The target is the acid stress protein IbaG from Gammaproteobacteria.

Target sequence: MLGFASPCSSQLRTIPRLSNAVVSVNGMGMQVELIEQRLLEHFPSSDVKVNGDGSHFDVRVVSAAFLDLRAVKRQQLVYAAVNDWIKDGSLHAINIKALTPDEAQP

Starting nanobody, numbered sequentially along the chain: QVQLVESGGGLVQAGGSLRLSCAASGSIGDIYVVGWYRQAPGKQRELVAAISSRGKTMYADSVKGRFTISRDNAKNTVYLQMNSLKPGDTAVYYCNLAEIGEYPVPDYWGQGTQVTVSS

In silico complex, binder last:
């Protein structure tokens, strides 16, 4: 089942020769940098920080676009940006903190 | 598609005031946020103030009490009133509009307007 099979992540310890200093989602498993880039493409005026171990990821998105939005809507917007990866199993678990810049100030 | 045009920048002495305008045109959805950002040379762009389509506002700590963001719905224009200006407020000021829908969250930027505060 999970973790077995498939060549999923474990079979691809070495990076393919396909010049992929750029990580490929299809064969390499989920990476922090891929999630960060996807979120910046979908929230261009945001500050994004992602931490994780390939299986569980903590995501912090700070954007003025969240002003006047309740937490559920913010969560929905962030999930929508990565939903394809959740559906195909590439992204297993994600915790989201979605804040406005004012809320993110210390 | 939305276009933003900023105006109102210029040179002003410390302690003075300026009012920036961001006029929006094109098809704008019902839910959006307009933000003013600034970028000084050698620094990263930072949010200064924002206002939602329903009128909720926020401000960076560095400008609270001195700057006021407001909007005029009839003119599709957002204003930034900048009072008690300091040399540290010198920057290019950019207007940004983010449309809030289901997904994605597209945004639009104006061209920027220079604000220079002399000692």
């Amino acid at each position: 089942m999970l973790g077995f099979a498939s060549p999923c992540s474990s079979q691809l310890r070495t990076i393919p020769r396909l010049s992929n200093a750029v990580v490929s989602v299809n064969g390499m498993g989920m990476q922090v940098e891929l999630i960060e880039q996807r979120l910046l493409e979908h929230f261009p005026s945001s500050d994004v920080k992602v931490n994780g171990d390939g299986s569980h990821f903590d995501v912090r998105v700070v954007s003025a676009a969240f002003l006047d939005l309740r937490a559920v809507k913010r969560q929905q917007l962030v999930y929508a940006a990565v939903n394809d990866w959740i559906k195909d199993g590439s992204l297993h678990a994600i915790n989201i903190k979605a804040l406005t810049p004012d809320e993110a100030q210390p | 598609q939305v276009q933003l045009v900023e105006s109102g920048g210029g040179l002003v002495q410390a302690g003075g005031s300026l009012r920036l305008s961001c006029a929006a045109s094109g098809s704008i959805g019902d839910i959006y946020v307009v933000g003013w950002y600034r970028q000084a040379p050698g620094k990263q762009r930072e949010l200064v103030a924002a206002i939602s389509s329903r009128g909720k506002t926020m401000y960076a700590d560095s400008v609270k009490g001195r700057f006021t963001i407001s909007r005029d719905n009839a003119k599709n224009t957002v204003y930034l009133q900048m009072n008690s200006l300091k040399p540290g407020d010198t920057a290019v000021y950019y207007c940004n509009l983010a449309e809030i829908g289901e997904y994605p969250v597209p945004d639009y930027w104006g061209q920027g307007t220079q604000v220079t505060v002399s000692s």

All structures and outcomes here are computed predictions, and none was measured in an experiment.

The first candidate, D107->Y in the nanobody's CDR3, was favored by the calculation over the starting design. The aspartate had rested against target P44 and hydrogen-bonded to S45. Tyrosine gave up that bond, kept P44 and reached F43, suggesting that this nonpolar patch suits a ring better than a charge. Elsewhere, binder I100 and Y103 gained contact with target L77, although the backbone bond from binder G101 to target K73 was lost. This candidate became the template, the design on which further mutations were made.

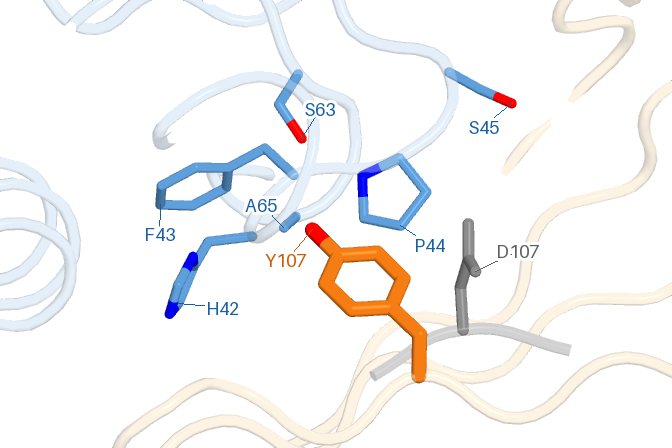
D107->Y beside target F43, P44 and S45, with the old side chain in gray, the new one in orange and target residues in blue. Throughout, dashed lines are the polar contacts of just the one model drawn; a bond that most other predictions lack is treated as absent in the text.

I100->Y, also in CDR3, was strongly disfavored. Isoleucine had lain against target A65, L69 and L77, and tyrosine kept those contacts while adding a hydrogen bond to the A65 backbone. However, binder V33 lost target A65 and binder P104 lost target H42. The large ring may have fitted only by displacing its neighbors, and the template kept I100.

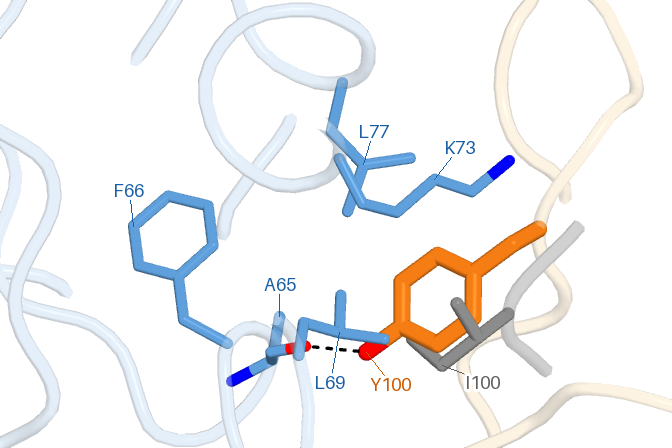
I100->Y near target A65, L69, K73 and L77.

The calculation strongly disfavored V33->Y + I51->V, in CDR1 and CDR2 respectively. Valine 33 had touched target A65 and L67, whereas tyrosine met A64 and A65. Position 51 only grazed L67 with either side chain. Binder Y103 and V105 both lost target L77, so the ring may have shifted the nanobody, though neither mutation was tried alone. Both were dropped.

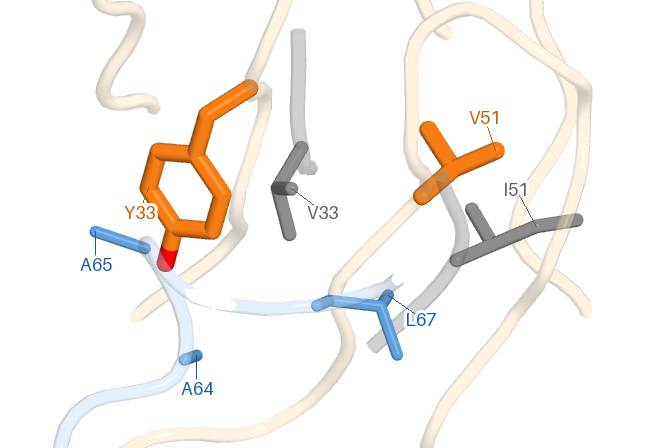
V33->Y + I51->V near target A64, A65 and L67.

I100->V was favored and entered the template. Valine, one carbon shorter, stayed against target A65 and L69 but let go of L77 in this model, while binder Y103 gained a hydrogen bond to target Q76. A smaller side chain probably let CDR3 settle more comfortably against the helix.

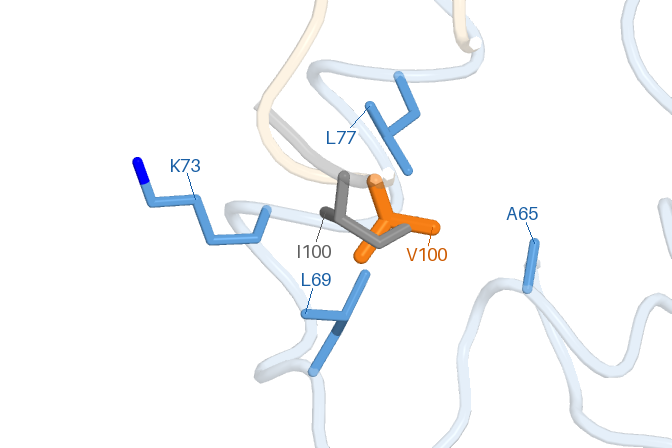
I100->V among target A65, L69, K73 and L77.

Y107->M was heavily disfavored, so tyrosine stayed. Methionine retained target P44 but not F43. The bond from binder Y103 to target Q76 also disappeared, as did the contact of binder V105 with target L77. A flexible chain seemingly could not brace the loop as a flat ring had.

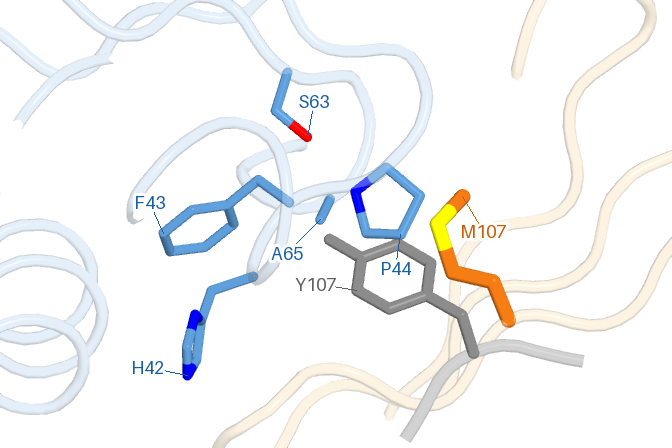
Y107->M beside target H42, F43 and P44.

With V100->S, the calculation showed no clear preference. Valine had sat firmly against target A65 and L69, while serine only brushed these, K73 and L77. Losing that packing cost little, which suggests that avoiding bulk mattered more here than filling the space. The template retained valine.

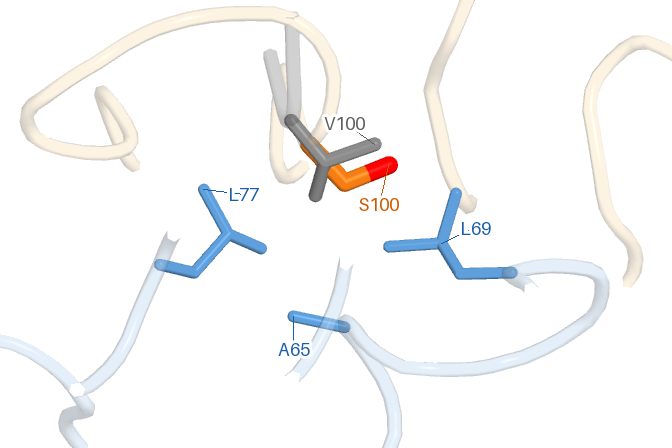
V100->S near target A65, L69 and L77.

R54->K + Y103->R, spanning CDR2 and CDR3, was strongly disfavored and was set aside. Lysine 54 still touched target D68 but lacked arginine's salt bridge. Tyrosine 103 had hydrogen-bonded to target Q76 and covered L77 and A80, whereas arginine kept only A80. A positive charge may suit that largely nonpolar helix face poorly, but the two mutations' effects could not be separated.

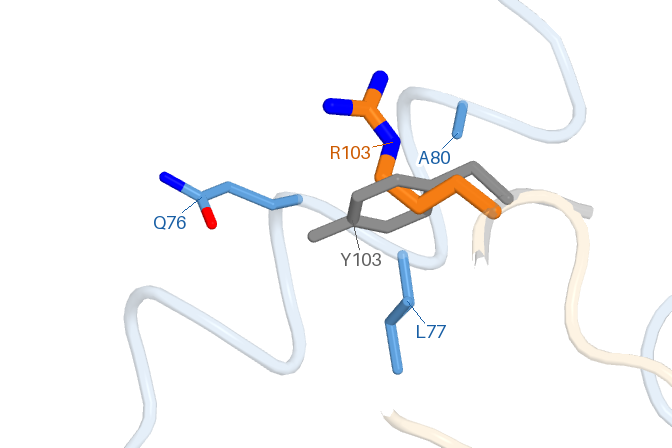
Y103->R beside target Q76, L77 and A80.

K56->M + Y103->L was neither favored nor disfavored, and the template stood. In CDR2, methionine touched target L67 and D68 just as lysine had. Leucine 103 lost Q76 but preserved L77 and A80. Unless the mutations offset each other, neither the lysine's charge nor the tyrosine's hydrogen bond was essential.

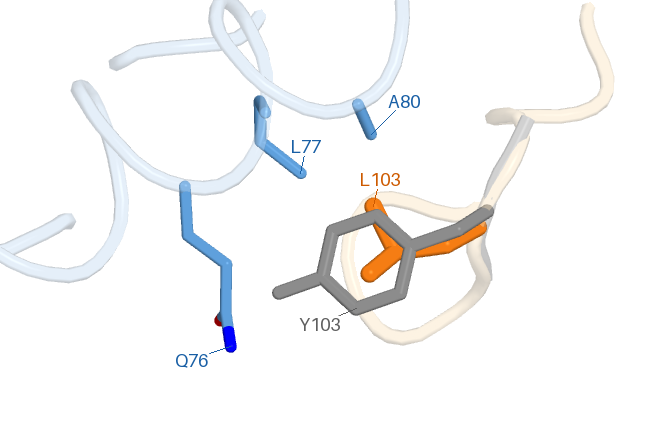
Y103->L beside target Q76, L77 and A80.

The CDR2 mutation T57->N left the prediction essentially unchanged and was not kept. Both small polar side chains only skimmed target L67, so there was probably little to gain or lose.

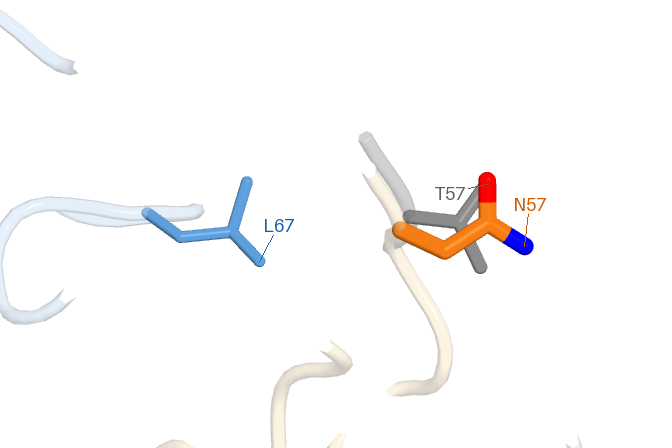
T57->N near target L67.

The calculation favored Y59->L + Y107->F, and both mutations joined the template. Position 59, in CDR2, had only marginal contact with target D102 before and after. Phenylalanine 107 held F43 and P44 and added A65. Removing the hydroxyl may have let the ring sit closer to this nonpolar surface, although the gain belongs to the pair, since neither mutation was made alone.

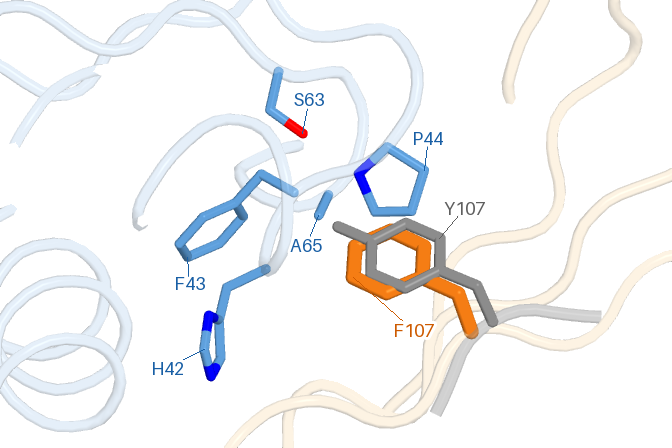
Y107->F beside target F43, P44 and A65.

L59->I made no appreciable difference, and leucine remained. Like leucine, its isomer hardly reached target D102, consistent with a position at the rim of the interface.

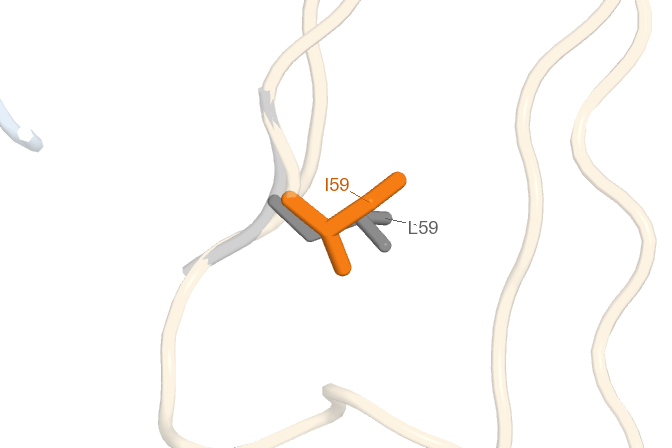
L59->I, with no target residue close enough to be drawn.

F107->L was strongly disfavored. Of the target residues under the ring, leucine kept P44 and lost F43 and A65, while binder P104 came away from target H42. Leucine is hydrophobic too, but apparently lacked the breadth to span this patch. Phenylalanine was retained.

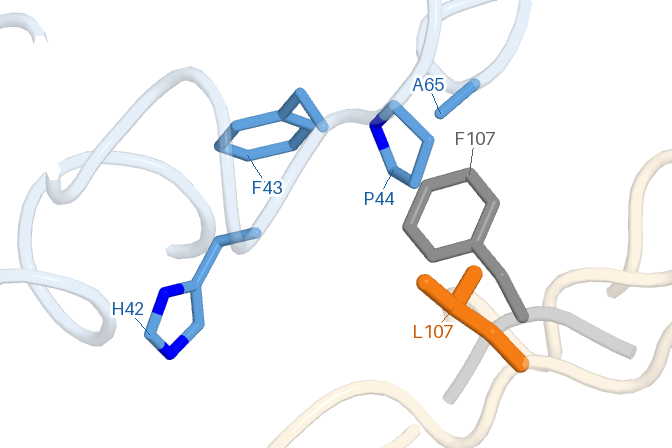
F107->L beside target H42, F43, P44 and A65.

The CDR3 pair A98->I + V100->L was disfavored by a wide margin and discarded. Isoleucine 98 pressed against target A65, which alanine had only grazed. In the current template, V100 touched A65, L69 and L77 and made a backbone hydrogen bond to K73, but leucine kept only L69. Binder Y103 also lost target Q76, and binder P104 lost target H42. Extra bulk at either position, or both, may have pushed the loop out of place.

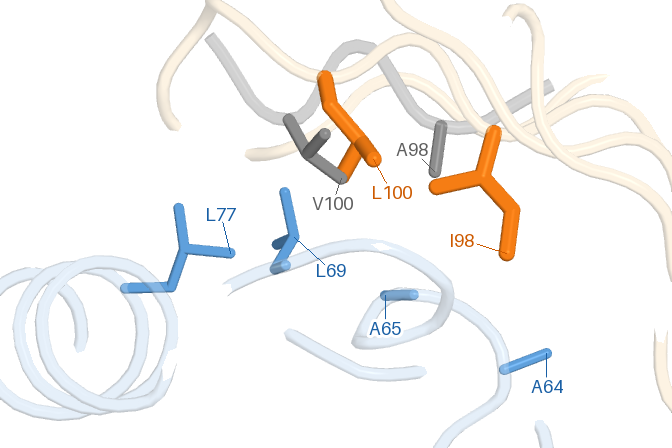
A98->I + V100->L near target A64, A65, L69 and L77.

For A50->L in CDR2, the calculation was strongly unfavorable. Leucine made firm contact with target A64 and L67, which alanine had scarcely reached. In exchange, binder L47 lost target A64, binder M58 lost target L67, and binder Y37 lost target S45. The larger side chain probably acted as a wedge, and the template kept alanine.

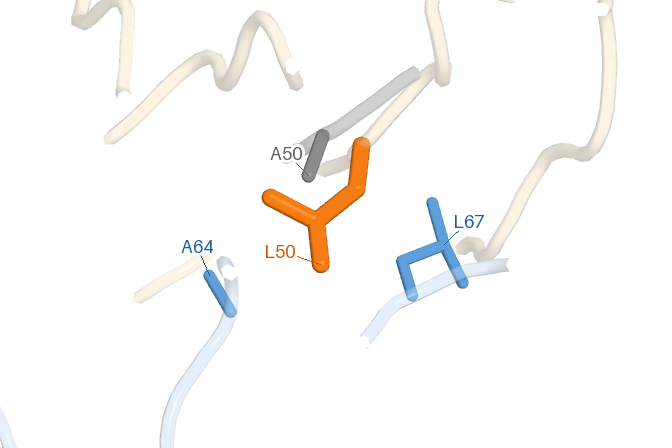
A50->L next to target A64 and L67.

F107->M was strongly disfavored and was not adopted. Methionine preserved target F43 and P44 and lost A65. That alone hardly explains so large a drop, since tyrosine had done well without A65. Taken with the other substitutions here, it suggests that the ring's flat, rigid shape mattered.

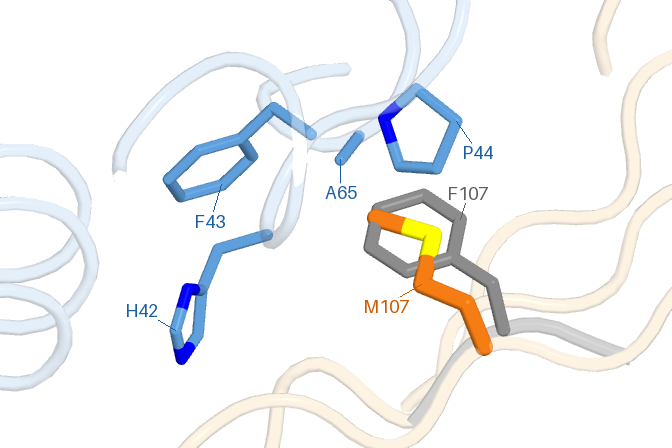
F107->M beside target H42, F43, P44 and A65.

The calculation heavily disfavored S52->I in CDR2, so serine stayed. It had nestled against target L67 and D68 and hydrogen-bonded to D68. With isoleucine, the complex could not be modelled reliably, leaving no new contacts to interpret. A bulky nonpolar group cannot supply that hydrogen bond and may also have crowded the target loop.

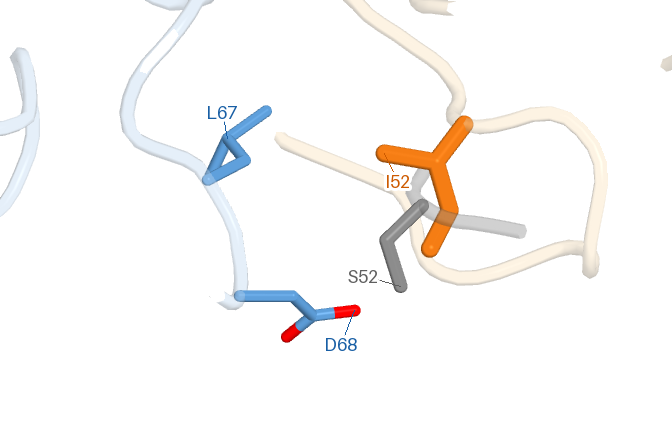
S52->I near target L67 and D68.

The best design overall carried Y59->L + I100->V + D107->F. The calculation strongly favored it over the starting nanobody, and its interface was predicted with confidence.

Final sequence: QVQLVESGGGLVQAGGSLRLSCAASGSIGDIYVVGWYRQAPGKQRELVAAISSRGKTMLADSVKGRFTISRDNAKNTVYLQMNSLKPGDTAVYYCNLAEVGEYPVPFYWGQGTQVTVSS

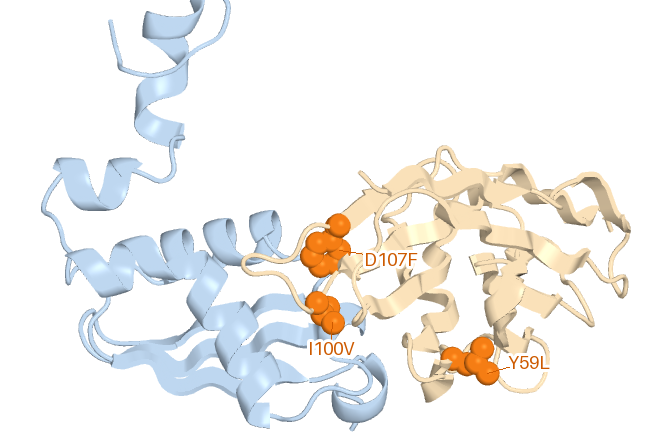
The whole final complex, with the target in pale blue, the binder in pale orange and the side chains that differ from the start as orange spheres.

For this target, the predictions favor a binder whose CDR3 covers neighboring nonpolar patches without crowding them. Binder position 107 needs an aromatic ring over target F43 and P44, with phenylalanine also reaching A65. Position 100 suits a compact residue, preferably valine, against target A65, L69 and L77. At 103, tyrosine covers target L77 and A80 and hydrogen-bonds to K73 and Q76, though leucine was tolerated in a paired change. Around the target's L67 and D68 loop, the predictions favor a small hydrogen-bonding serine at binder 52 and alanine at 50, supported by V33, K56 and M58. Framework residues Y37, L47 and W109 complete the modelled interface, while positions 57 and 59 appear tolerant.

The predictions argue against a non-aromatic residue at 107, a large ring at 100, and bulk at 50 or 52. Paired mutations also cast doubt on tyrosine at 33, lysine at 54, isoleucine at 98, leucine at 100 and arginine at 103. A new contact at the mutated position was often outweighed, it seems, by the contacts its neighbors lost.